Engineer: The target is a bacterial Activator of Hsp90 ATPase homologue 1/2-like C-terminal domain-containing protein: MNMPSAFASLPGAAGELSITRTFDAPRELVFRLWTDAEHVRRWWGPPAHPAAVLEMDVRPGGAWRGCLHGVEDGRKLWQGGVFQEVKAPERLAFTFAWDEEGERGLETLVTIDFTEQDGKTHMRFRQTPFQSAAERDGHQDGWNGSFDRFVDYLARTAL

The starting design is a 76-residue minibinder: MTKKERIYRRFLADVRAMAEILGRPPEEVERELTRGQFEIIDRQHAAMPKDSPARFDFNRLLGRALAKVERLEALE

Here is the predicted structure of the unmutated complex.
């Protein structure tokens, strides 16, 4: 077995996923919709793989676990992690990895900052570290799909 | 079977699944992952349709495979 002695991470911004979104709602509402499992399970996951299961203990050290369900193929895709920070209404941090019966993927940290301006919420979503652009961009695709669903969900619940 | 051997067998299973998606020999994919050489993998991934099941599966397999590379390195 030829194992590398140095496994290089992507340097700087290339090893970090960053997404910025603006939501048409106050951050107190946005934060609630991100931290209440009954809400999150309705928008979590991209459209082709929405969450069928979502459980969360929203406190530092609390676990979260989700199962995405492929709408075309019925596949069940487990993921999860641990909350690191829960500071309402401005900050969430939690670990994320795919986690299918002991086949855990690379551990990453998601950090999310919410700020409010003119009655709207600005979200800065970051996830790190990634070792390849394929890995980072794949997560970016999934998150953007989930955030599009959040926008639709928010529109139904805000008014 | 040792812990290291078990992890390596599971790593190769991930590699074979990834190689099938990429249409490439598993040996090439294994070498690229273990050496941290992602140019070809990144290019092929970027060319996949963004909402395809194959692209989604590849993303999961890649994360699993890289985690095993790290575990195997830690056991050296």

What does the site look like?

Analyst: The binder's fourth helix lies across target L77, W98 and L106, forming salt bridges with target R75, E100, E103 and D141. Its third helix meets the start of a target helix at A133 and A134. All structures and binding outcomes here are computed rather than measured.

Engineer: Each trial builds on the best design so far, the parent. Does binding get worse or better with D42E+L66R+E70R?

Analyst: Much worse, by prediction. Binder D42 hydrogen-bonds to the backbone of target A133 and A134, while the longer glutamate keeps only the A133 bond. Both new arginines lose packing against target L106, though R66 hydrogen-bonds to target Q131. The trial doesn't separate these effects.

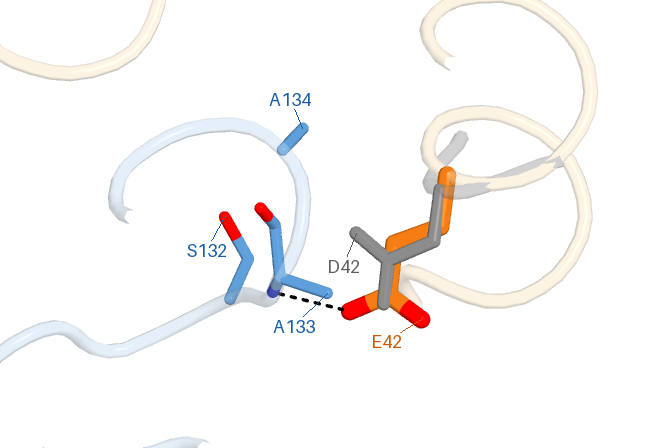
D42E beside target S132, A133 and A134, with the old side chain gray, the new one orange and target residues blue. Throughout, dashed lines are the polar contacts of just the one model drawn; the text counts only contacts that most of the models share.

Engineer: Where does A67D+E70D land relative to the parent?

Analyst: Below it in predicted binding. Binder A67 sits against target G105 and L106, where a carboxylate may be costly to bury. The shorter D70 also loses E70's packing with target L106 and its hydrogen bond to target Q131.

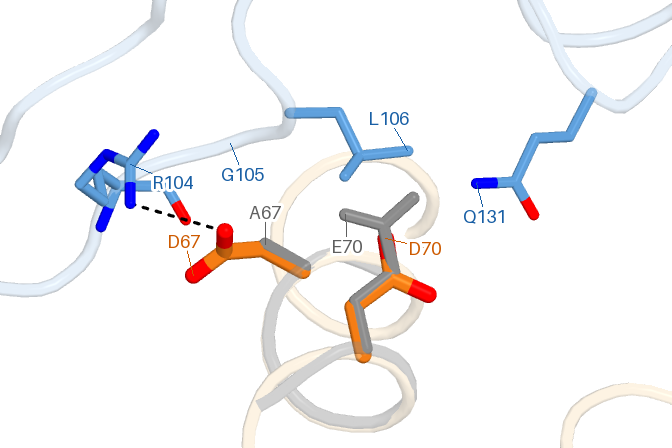
A67D+E70D with target R104, G105, L106 and Q131.

Engineer: What's the binding outcome of P53K+E73R?

Analyst: A predicted improvement, and both edits carry forward. Binder P53, early in helix 4, has no stable partner, whereas lysine forms a salt bridge with target D73 despite nearby target R75. Binder position 73 only grazes the target before and after. The bridge is a plausible cause, but isn't isolated.

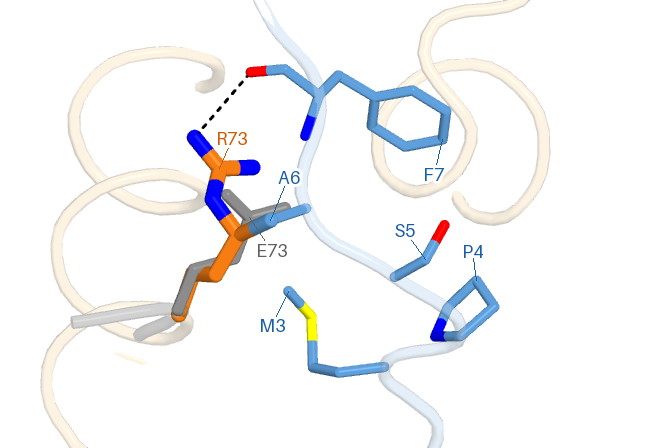
E73R near target residues M3 through F7.

Engineer: Should I expect E70F+R73Y to boost binding?

Analyst: No, expect no real change. Binder F70 trades the hydrogen bond to target Q131 for broader packing that reaches target M3 and F7, and Y73 meets target N2 and M3. The extra contact brings no computed advantage, so the parent stays.

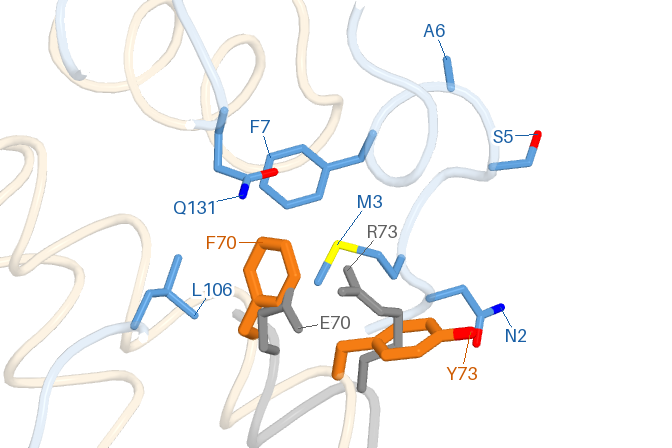
E70F+R73Y with target N2, M3, F7, L106 and Q131.

Engineer: Is binding worse or better with L33F+D42P?

Analyst: Much worse, as modelled. Proline in helix 3 removes D42's hydrogen bonds to the backbone of target A133 and A134, and may distort that binder helix. Binder F38, H45 and L62 lose contacts too, while F33 in helix 2 only skims the target.

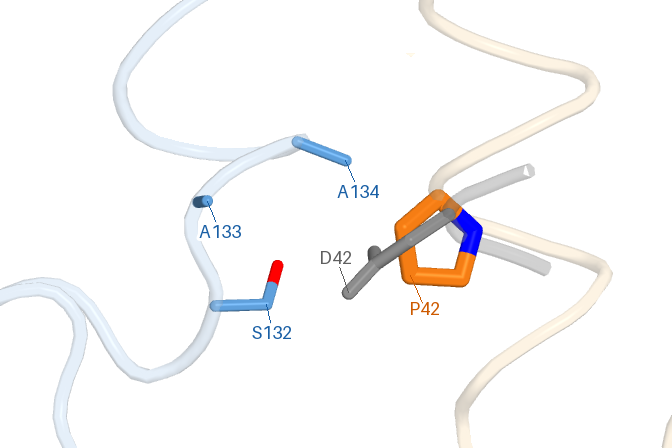
D42P beside target S132, A133 and A134.

Engineer: Where does L66R alone land?

Analyst: On par with the parent in the predictions, so it isn't kept. The arginine gains a salt bridge with target E135 but leaves target L106, and binder E70 loses its hold on target L106 and Q131. Gain and loss may cancel.

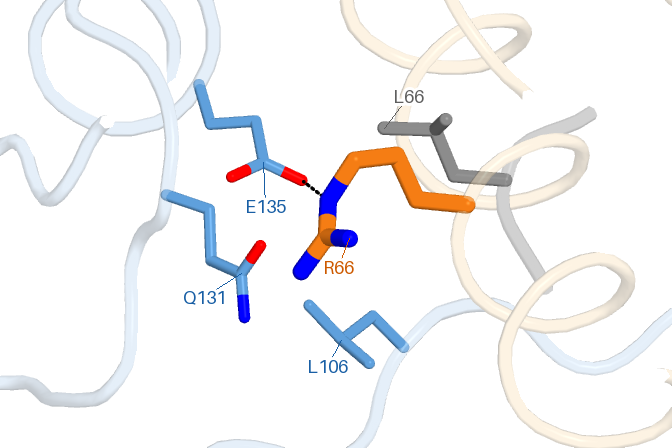
L66R among target L106, Q131 and E135.

Engineer: What's the outcome of K50R+R55E+F56S?

Analyst: A large predicted reduction. Binder R50 preserves a loop salt bridge to target D141, but E55 replaces another bridge to D141 with like-charge repulsion. Serine at binder 56 loses the ring's contact with target L77 and W98. Either the charge reversal or the lost hydrophobic packing could be costly.

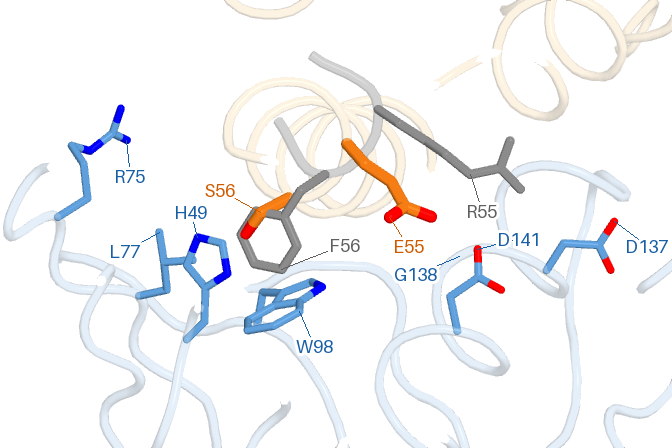
R55E+F56S with target H49, L77, W98 and D141.

Engineer: Should I expect a boost from R35E+R55Y?

Analyst: No, expect a steep decline. Binder Y55 offers target D141 a hydrogen bond in place of a salt bridge, and E35 hardly reaches the target. Elsewhere, binder K53 loses its bridge, and N59 and L66 lose packing. These contacts don't reveal which edit is responsible.

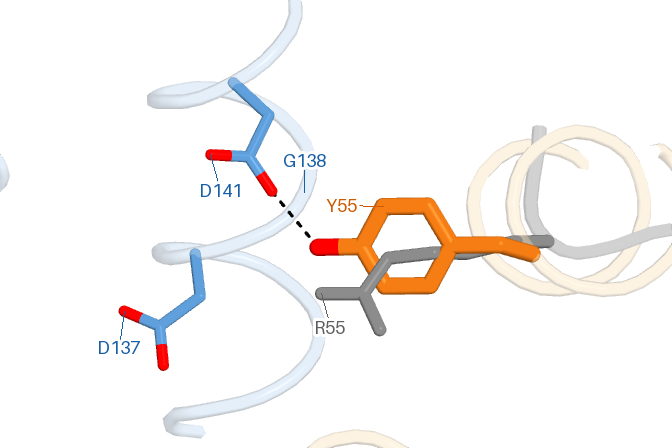
R55Y beside target D137, G138 and D141.

Engineer: Does N59S make binding worse or better?

Analyst: Better, by prediction, and it joins the parent. Binder N59 rests against target G138, while serine hydrogen-bonds to the backbone of target A134. A smaller polar group probably fits better between these helices. Binder L66 and V69 also pick up target L10, although E70's bond to target Q131 goes.

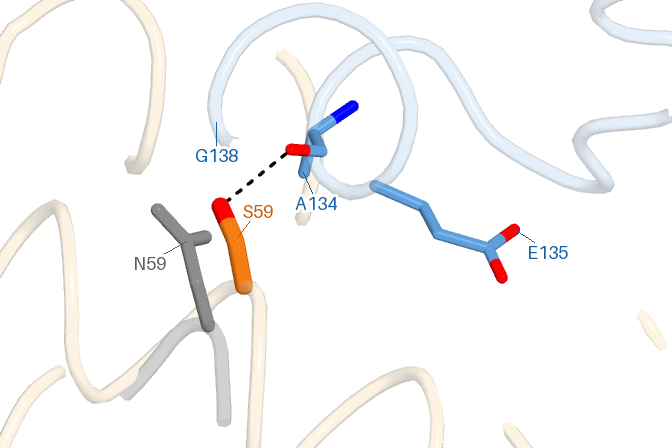
N59S with target A134, E135 and G138.

Engineer: Where does R35Q land against this parent?

Analyst: On par, as computed, and it isn't adopted. Either side chain at this helix 2 position only brushes target A8.

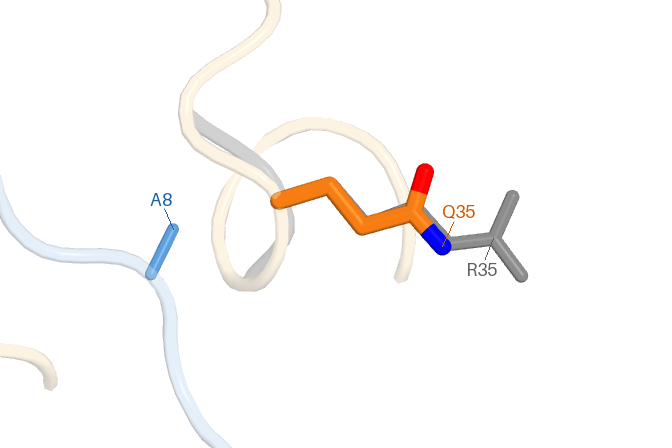
R35Q near target A8.

Engineer: What's the binding outcome of L33V+F38Y+E70Q?

Analyst: A predicted improvement, making this the new parent. Binder 33 still has no stable target contact, Y38 lies against target Q131 and S132 as phenylalanine does, and Q70 keeps target L10 and L106. Some packing elsewhere disappears, so the contacts don't explain the gain.

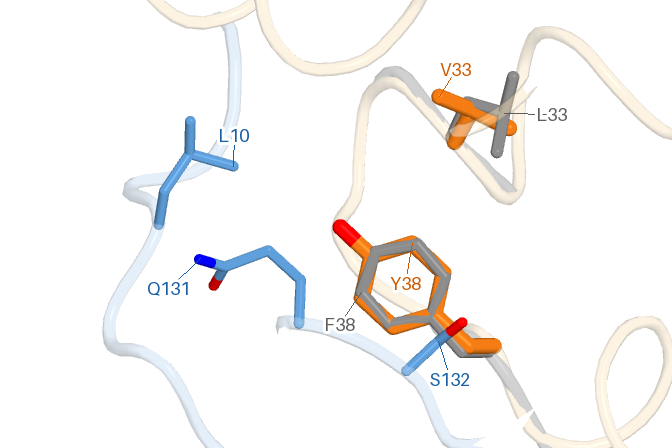
L33V+F38Y with target L10, Q131 and S132.

Engineer: Should I expect R55Y alone to boost binding?

Analyst: No, expect about the same, so R55 stays. Tyrosine lies along target D137, G138 and D141, perhaps making up for the lost salt bridge. The earlier R35E+R55Y decline may therefore reflect R35E, the combination or the different parent.

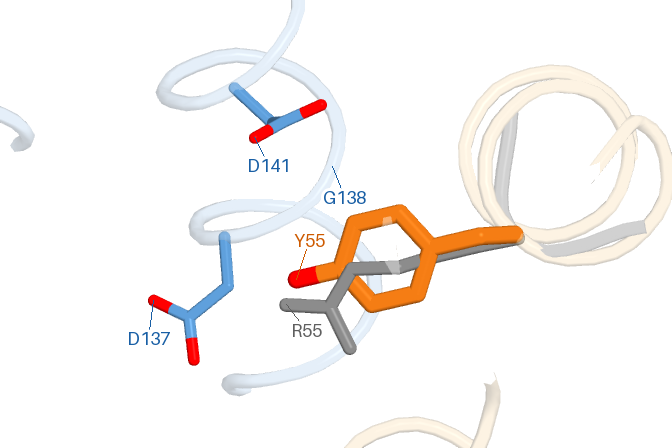
R55Y alongside target D137, G138 and D141.

Engineer: Is binding worse or better with E30L+R55Y+L66R?

Analyst: Much worse, in the predictions. Binder Y55 packs as it does alone, R66 bridges to target E135, and L30 loses a faint touch on target P4. Binder Y8 lets go of target N2 and F7. R55Y and L66R are each neutral alone, the latter in an earlier parent, so E30L or the combination may be responsible.

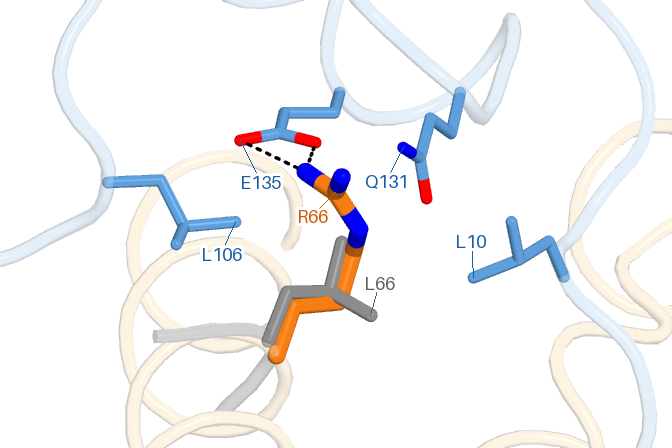
L66R with target L10, L106, Q131 and E135.

Engineer: Where does A67L land relative to the parent?

Analyst: Far below it, as modelled. Leucine still meets target G105 and L106, but binder Y38 leaves target Q131 and S132, and binder R10 loses its bridge to target E103. Extra bulk against this target loop probably shifts the binder.

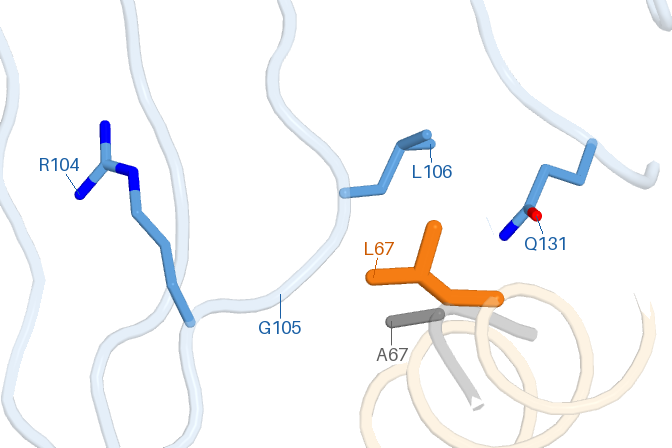
A67L with target R104, G105, L106 and Q131.

Engineer: What's the outcome of V69A?

Analyst: A predicted reduction. Alanine still touches target F7, but binder F58, Q70 and R73 lose packing with target A134, L10 and A8, respectively. Valine's larger hydrophobic surface may help seat the target's N-terminal stretch.

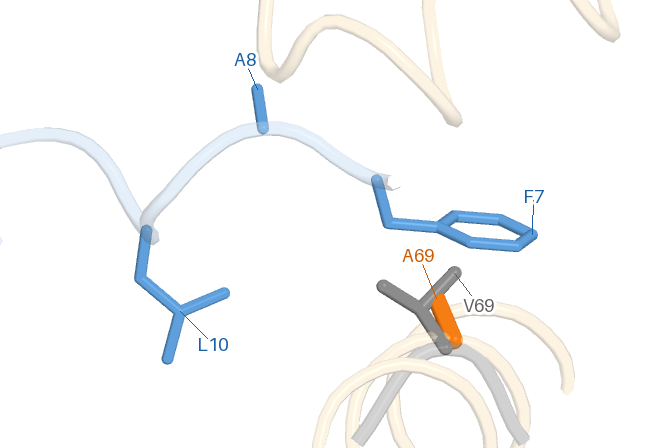
V69A near target F7, A8 and L10.

Engineer: Should I expect R60I to boost binding?

Analyst: No, expect no meaningful shift, and the parent stands. Isoleucine keeps contact with target W98 but loses target L77 and the E100 salt bridge. Removing a positive charge near target R75 may compensate, as may binder K68 switching from target E103 to E100.

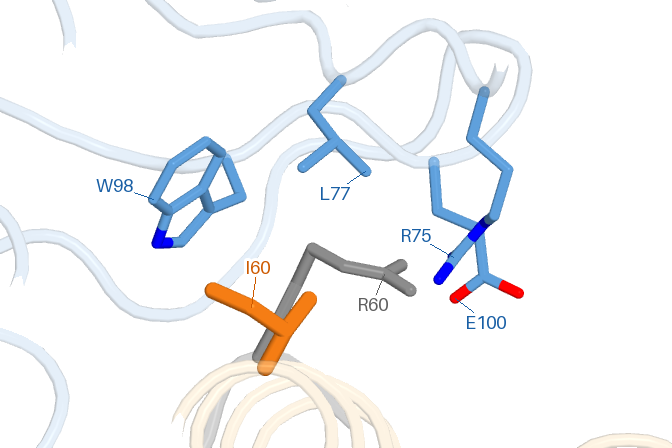
R60I among target R75, L77, W98 and E100.

Engineer: Does binding get worse or better with K4Q+R10N+A67I?

Analyst: Much worse, by prediction. In binder helix 1, Q4 loses target M3, and N10 turns the salt bridge with target E103 into a hydrogen bond. Binder I67 puts more bulk against target G105 and L106. Given A67L, crowding is a reasonable suspect, though not isolated here.

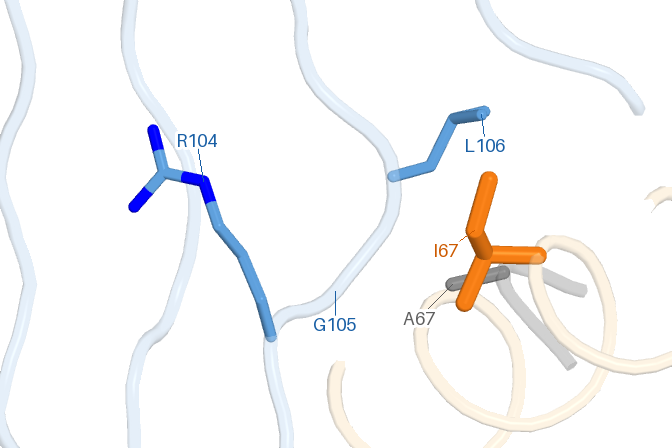
A67I beside target R104, G105 and L106.

Engineer: Where does R35Q land on the current parent?

Analyst: On par again in predicted binding, and it isn't kept. Glutamine, like arginine, scarcely reaches target A8, suggesting little at the interface depends on this swap.

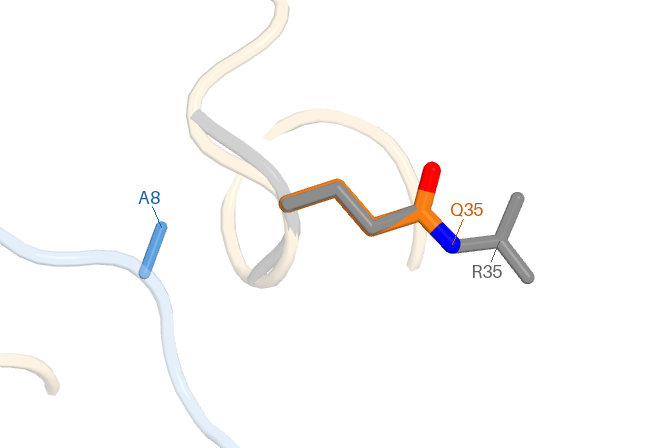
R35Q beside target A8.

Engineer: Which design comes out best overall?

Analyst: The one carrying L33V+F38Y+P53K+N59S+E70Q+E73R. Its interface is confidently modelled, and its predicted binding is far better than the start's: MTKKERIYRRFLADVRAMAEILGRPPEEVEREVTRGQYEIIDRQHAAMPKDSKARFDFSRLLGRALAKVQRLRALE

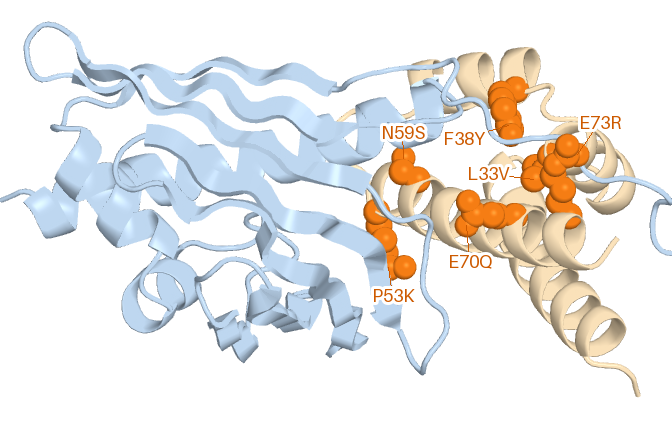
The final complex, with the target pale blue, the binder pale orange and side chains that differ from the start as orange spheres.

Engineer: What does this target want from a binder?

Analyst: The predictions favor a closely seated helix 4, with a small hydrogen-bonding serine at 59, alanine at 67 against target G105 and L106, and valine over alanine at 69 beside target F7. Single edits support each of these.

Combined edits suggest keeping binder D42 for the backbone of target A133 and A134, and aromatic F56 for target L77 and W98. They also favor binder K53, facing target D73, together with binder R73, and binder V33, Y38 and Q70 as a set.

Some salt bridges appear replaceable, since R55Y and R60I are each tolerated, and added contacts don't guarantee a predicted gain. The predictions argue against bulk at binder 67 and, less certainly, against aspartate there, glutamate or proline at 42, an acid facing target D141, and shrinking F56. Edits that look neutral separately still need checking in combination.